Biochemist: The target is a bacterial four-helix bundle protein: MGTKSFKDLIVWQKAKQLAVLIYKLTESFPKSELYGLTNQMRRAAISISSNIAESYHRFHKKEKQQMLAIAFGSGSELESQIEIAKVLFPGDNFSEAEKLLQEVQKILNNFLTKS

The starting nanobody, numbered sequentially along its chain, is: EVQLVESGGGVVQPGGSLRLSCAASGFTFGYGDMSWVRQAPGKGPEWVSSIFSNVDVTLYADSVKGRFTISRDNSKNTLYLQMNSLRPEDTALYYCARDAMGGIFIGRSEIFDHSSQGTLVTVSS

Computed backbone of the complex, before any changes:
Amino acid sequence: MGTKSFKDLIVWQKAKQLAVLIYKLTESFPKSELYGLTNQMRRAAISISSNIAESYHRFHKKEKQQMLAIAFGSGSELESQIEIAKVLFPGDNFSEAEKLLQEVQKILNNFLTKS
Amino acid sequence: EVQLVESGGGVVQPGGSLRLSCAASGFTFGYGDMSWVRQAPGKGPEWVSSIFSNVDVTLYADSVKGRFTISRDNSKNTLYLQMNSLRPEDTALYYCARDAMGGIFIGRSEIFDHSSQGTLVTVSS
Repeated sequence: MGTKSFKDLIVWQKAKQLAVLIYKLTESFPKSELYGLTNQMRRAAISISSNIAESYHRFHKKEKQQMLAIAFGSGSELESQIEIAKVLFPGDNFSEAEKLLQEVQKILNNFLTKS
Repeated sequence: EVQLVESGGGVVQPGGSLRLSCAASGFTFGYGDMSWVRQAPGKGPEWVSSIFSNVDVTLYADSVKGRFTISRDNSKNTLYLQMNSLRPEDTALYYCARDAMGGIFIGRSEIFDHSSQGTLVTVSS
């Protein structure tokens, strides 16, 4: 029984993994960052997976493109935030998050540039 | 008509290697995103690997990463899957598929545009 769902999308699965990883990484940030970098990175990561899931329910390709462009923009925001985090917390390892983000961004870019 | 014909399957021992081929016709192969999908006996379809036409990006399922390599030869309209370090759990019917939705739906076997019978890979001692 093939119930179609956004959960079957590889790009969503990777975006979910990325969001979970960002939450784990930011748990080690100082509490002083709760409303700063921690909050911003978590919101950007959630936005990626959320917009991908929402795009699944759009019937028209242009609407899908709009939602996926928002996801791609949130991915660029997260990339910038990771670069800041690397400077502020050089003892933390962001390489796995960077790889996941790069994969997600490549899939989104492929869709957006072929449209 | 889009036509995809897989070959290269067979019986191999654990740790062995096979190279699968997918001959494509009926579309402009160089613009197609292509995927390998497998279906083990009694299980549903499982995405294995994809290659994007416009950015030469390859993606792999975690279960095969580091062991399988997807590639394409646009001059021969052929997609390949090099499978190394094969395990019994790789036993499945393998088939290629064209992704008609531009890559966002990789992992959705019901959406893949395929019309082939596949090639059987059996990994057994």

Structural biologist: All structures and outcomes here are computed predictions, and none has been checked by experiment.

Biochemist: What does the binder mutation F105V do?

Structural biologist: It is predicted to be deleterious. F105 rests against target L9, and with valine the complex cannot be modelled reliably. The shorter side chain may cover that hydrophobic surface less well.

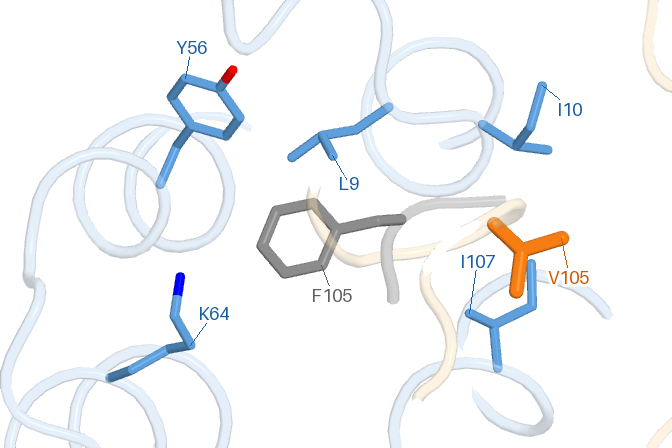
F105V near target L9, Y56 and K64, with the old side chain gray, the new one orange and target residues blue. In every panel, a dashed line is a polar contact in that particular model; only those that persist from model to model count as bonds in the text.

Biochemist: What about D33G?

Structural biologist: That variant ranks far lower. Binder D33 forms a hydrogen bond with target N110 and a salt bridge with target K114. Glycine lacks the carboxylate behind both, which probably explains why no dependable binding mode emerges.

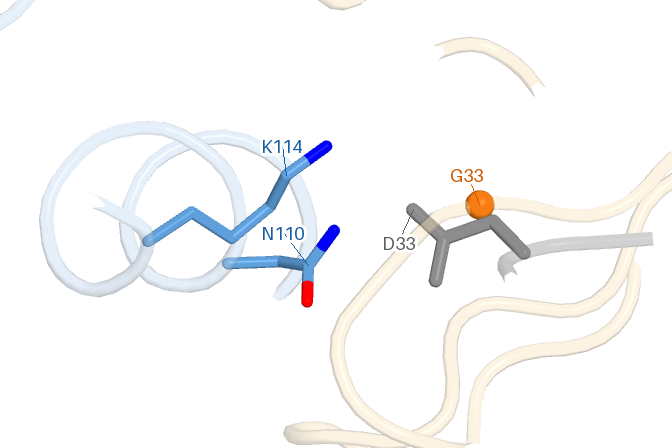
D33G beside target N110 and K114.

Biochemist: How does L59K fare?

Structural biologist: It is predicted to bind much worse. Binder L59 lies against target E103 and I107. Lysine could in principle pair with the glutamate, but a charge beside the isoleucine may cost more. The variant's placement is too uncertain to tell.

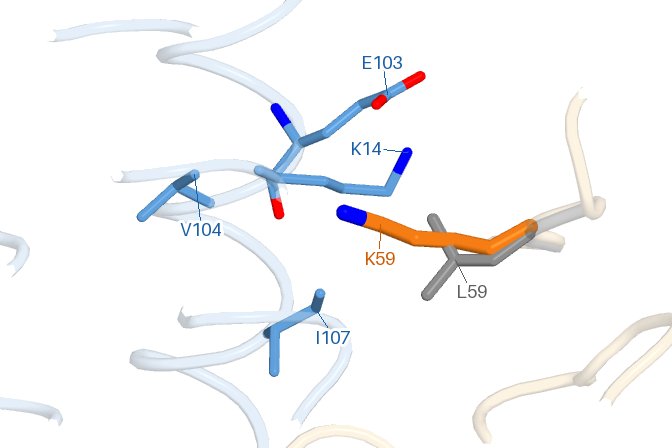
L59K laid onto the parent's pose, near target K14, E103 and I107.

Biochemist: And V57L?

Structural biologist: It outperforms the start in silico and becomes the parent sequence. Valine reaches only target K106, whereas the longer leucine spans E103, K106 and I107, apparently fitting that helix more fully. Binder V55 also gains contact with target K106 and N110, and binder Y31 adds a backbone hydrogen bond to target K114. Binder K65 loses its salt bridge to target E103, and binder I104 leaves target V11.

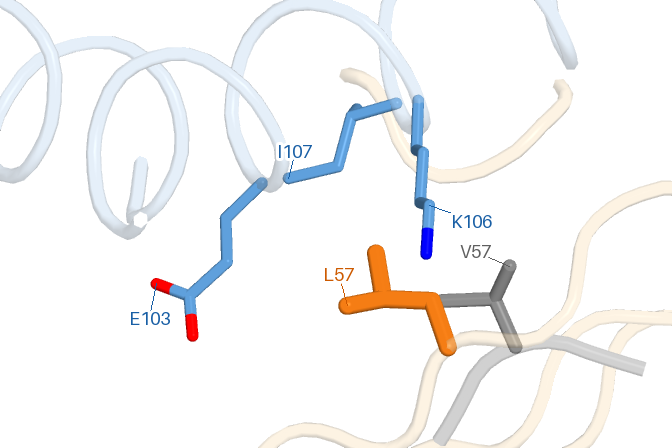
V57L beside target E103, K106 and I107.

Biochemist: What happens with L57T, F105N and I106M together?

Structural biologist: The variant ranks lower than the parent sequence. At 57, threonine retains only target K106. Binder F105, which in this parent lies against target Y56 and K64, becomes an asparagine that just grazes target L9. Binder M106 keeps the backbone hydrogen bond with target I10 and adds contact with target I107. Lost hydrophobic packing is a plausible cause, but no single mutation can be blamed.

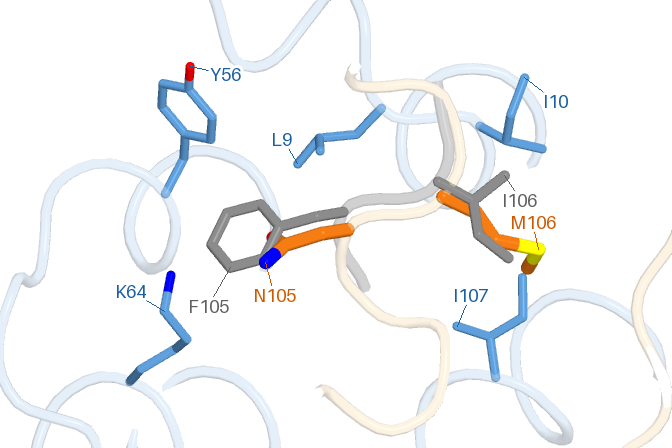
I106M and F105N near target L9, I10, Y56, K64 and I107.

Biochemist: What is the effect of G102P?

Structural biologist: It is predicted to be strongly deleterious. The backbone of binder G102 hydrogen-bonds to target N110, and the proline variant has no trustworthy pose. Proline restricts the backbone and lacks an amide hydrogen, either of which could disrupt this arrangement.

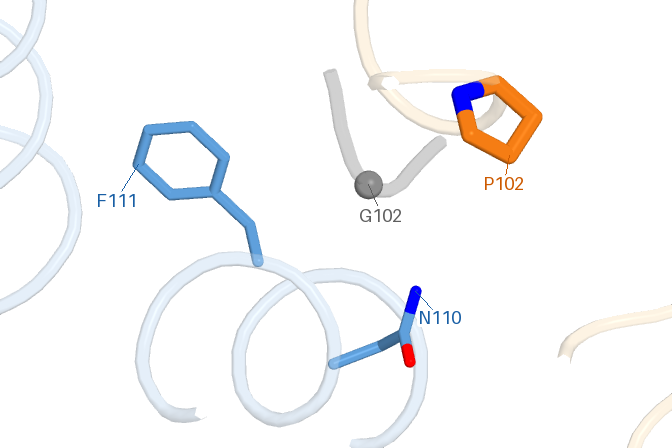
G102P laid onto the parent's pose, beside target N110 and F111.

Biochemist: And I104P with I106F?

Structural biologist: The pair underperforms badly in silico. Binder I104 sits against target L68 and F111, while binder I106 meets target I10 through both packing and a backbone-to-backbone hydrogen bond. The variant cannot be placed with confidence, so a distorted binding loop is only an inference.

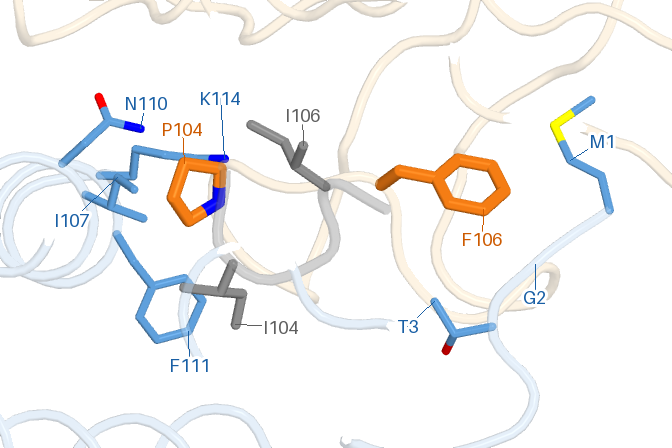
I104P and I106F with target residues including I107, N110 and F111.

Biochemist: How about F52L with M101F?

Structural biologist: This variant ranks higher, and both mutations enter the parent sequence. Binder F52 contacts target I107 and N110, while leucine keeps only I107. Position 101 merely brushes target F111 either way. Binder V55 gains a backbone hydrogen bond to target K106, but binder S53 and N54 lose contact with target K114. These contacts do not clearly explain the gain.

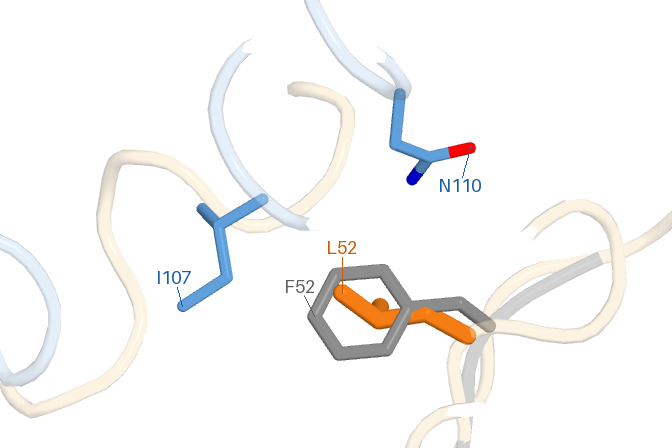
F52L beside target I107 and N110.

Biochemist: What do Y31S, S109P and E110D do?

Structural biologist: Together they are predicted to be beneficial, and all three are carried forward. Binder S31 keeps the backbone hydrogen bond to target K114, and position 109 makes no lasting contact before or after. Binder D110 forms a salt bridge with target K4 that the glutamate lacks, while binder R108 shifts its packing from target L9 and Y56 to K4 and D8. The new charge pair may help, though its contribution is not isolated.

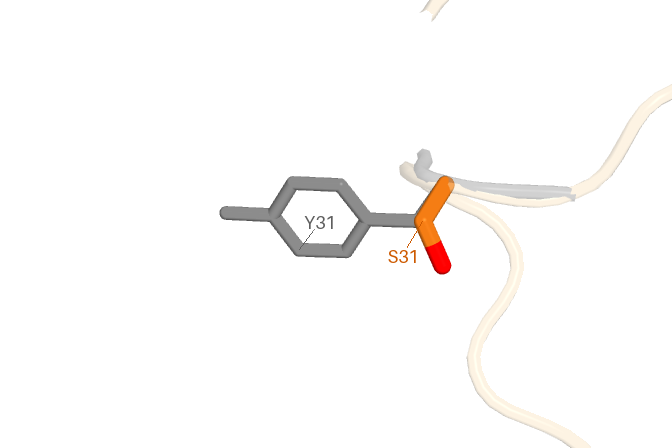
Y31S, with no target residue close enough to be drawn.

Biochemist: And G32Y?

Structural biologist: The variant is predicted to bind better and becomes the parent sequence. Glycine makes no steady contact, and tyrosine only skims target K114, so the benefit may come from positioning its neighbours. Binder S53 regains its hydrogen bond to target K114, while target N110 gains packing from binder L52 and a backbone hydrogen bond from binder N54.

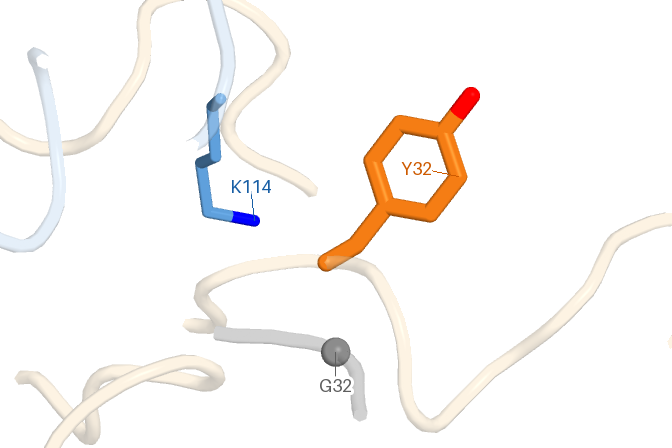
G32Y beside target K114.

Biochemist: What about combining F101L, I104P and I106F?

Structural biologist: That ranks far lower. Position 101 stays marginal, and binder P104 still touches target L68 and F111, adding I107. However, binder F106 lies against target I10 without the backbone hydrogen bond, and binder G102 loses its bond to target N110. This suggests that packing cannot make up for lost backbone bonds.

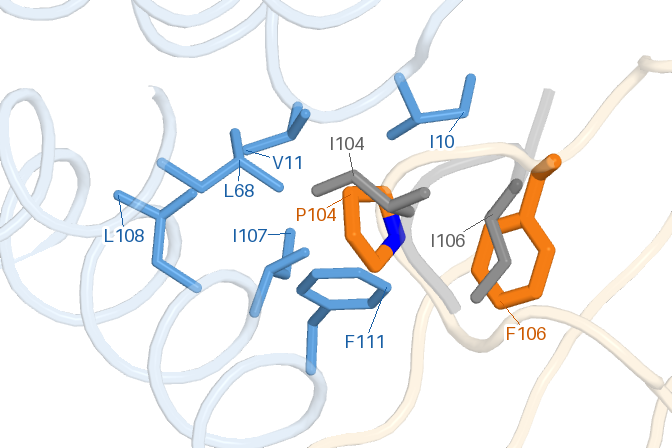
I104P and I106F near target I10, L68, I107 and F111.

Biochemist: How does L57H compare?

Structural biologist: It underperforms the parent sequence in silico. Histidine keeps target K106 but gives up E103 and I107, and neighbouring binder residues V55 and D56 lose contacts too. Like valine and threonine, it seems unable to match leucine's nonpolar reach along this helix.

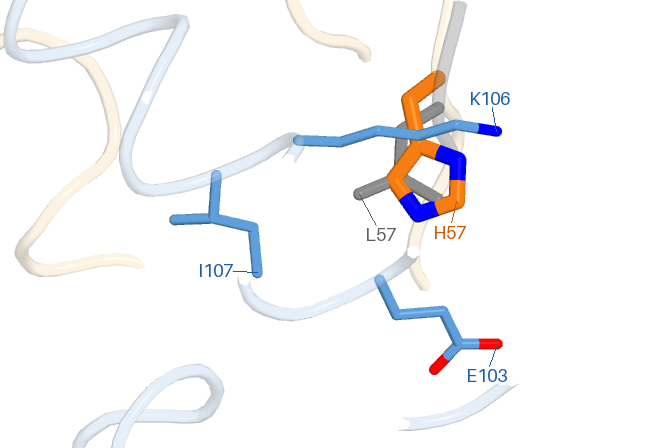
L57H beside target E103, K106 and I107.

Biochemist: And G102L?

Structural biologist: It is predicted to bind far worse. Leucine gains contact with target F111 but forfeits the backbone hydrogen bond to target N110, and binder L59 loses target I10. Taken with the proline result, this implies that the loop needs glycine's small size or flexibility here.

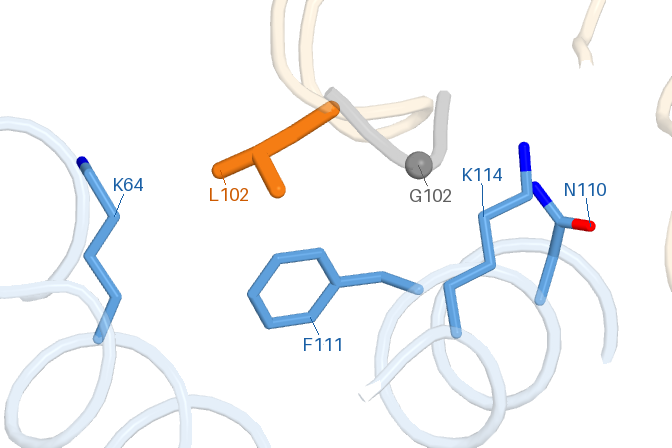
G102L near target K64, N110, F111 and K114.

Biochemist: What does R108G do?

Structural biologist: This mutation is predicted to be deleterious. Binder R108 lies along target K4 and D8 and hydrogen-bonds to target Y56. Glycine hardly reaches target D8 and L9, and a new contact between binder P109 and target K4 apparently fails to compensate.

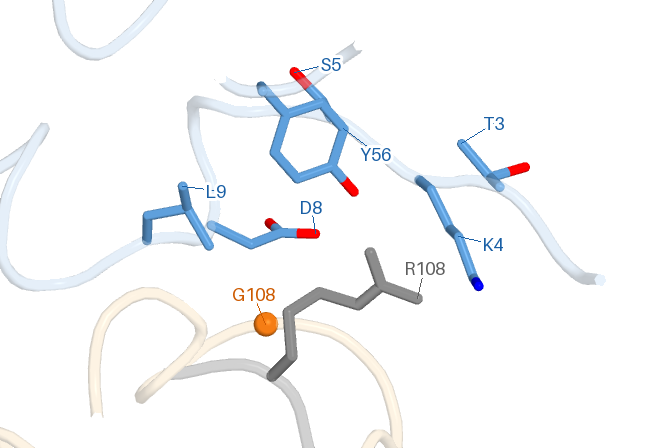
R108G near target K4, D8, L9 and Y56.

Biochemist: How about V55T with G107Y?

Structural biologist: The variant ranks much lower. Binder V55 nestles against target K106, N109 and N110, whereas threonine only grazes K106. Binder N54 loses target K114, and binder D56 loses its backbone hydrogen bond to target K106. At binder position 107, light contact with target D8 and I10 gives way to packing against D8 and L9. Added polarity at 55, added bulk at 107, or both could be responsible.

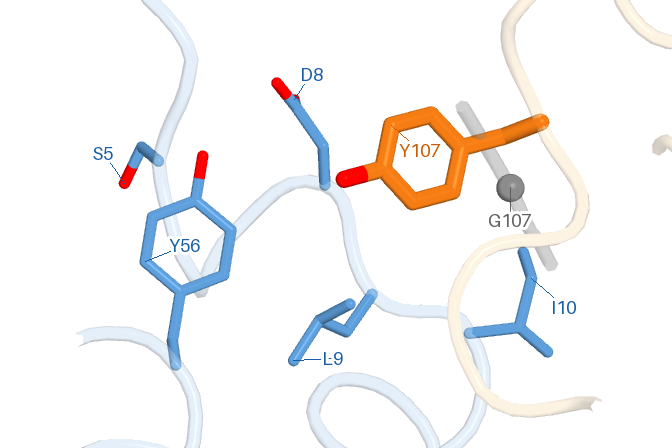
G107Y near target D8, L9 and I10.

Biochemist: And R108H?

Structural biologist: It is predicted to be neutral, so the parent sequence keeps arginine. Histidine preserves the contacts with target K4, D8 and Y56, adding packing against L9 and Y56 and a hydrogen bond to D8. Either polar side chain seems adequate, and the extra contacts bring no clear advantage.

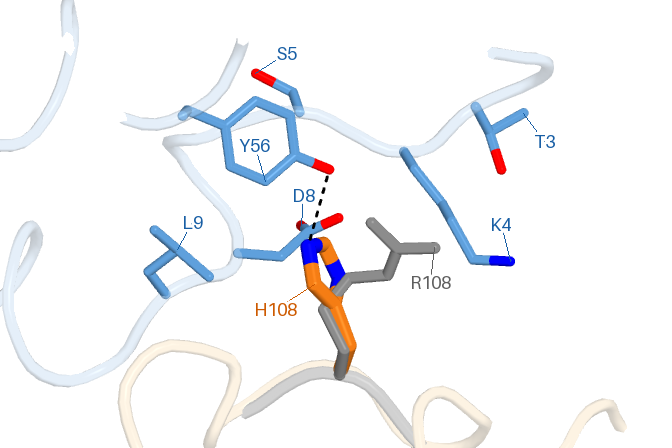
R108H near target K4, D8, L9 and Y56.

Biochemist: Which design ranks highest overall?

Structural biologist: The one carrying Y31S, G32Y, F52L, V57L, M101F, S109P and E110D. It is predicted to bind far better than the start, with a confidently modelled interface: EVQLVESGGGVVQPGGSLRLSCAASGFTFGSYDMSWVRQAPGKGPEWVSSILSNVDLTLYADSVKGRFTISRDNSKNTLYLQMNSLRPEDTALYYCARDAFGGIFIGRPDIFDHSSQGTLVTVSS

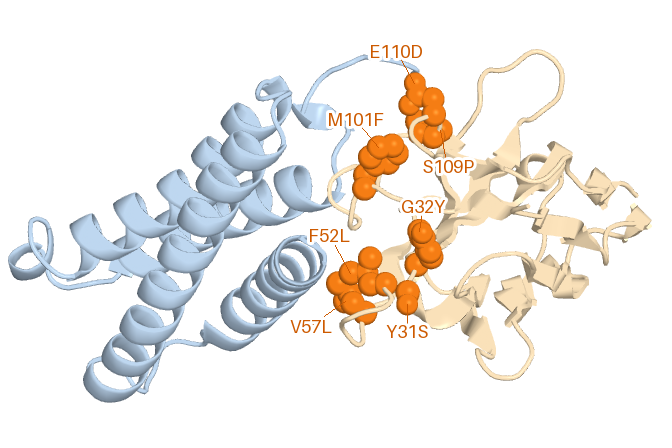
The final complex, with the target pale blue, the binder pale orange and side chains that differ from the start as orange spheres.

Biochemist: What does this target want from a binder?

Structural biologist: The predictions favor nonpolar side chains along the target helix from E103 to N110: leucines at binder positions 57 and 59, accompanied by L52 and V55, whose effects are not isolated. They also favor aspartate at binder 33 facing target N110 and K114, with tyrosine beside it at 32.

In the binder's long loop, they favor glycine at 102, phenylalanine at 105, and arginine or histidine at 108. Keeping the isoleucines at 104 and 106 is also preferred, along with the backbone hydrogen bonds to target I10 and N110.

They disfavor lysine at binder 59, shorter or polar residues at 57, glycine at 33 or 108, valine at 105, proline or leucine at 102, and the pairs I104P with I106F and V55T with G107Y.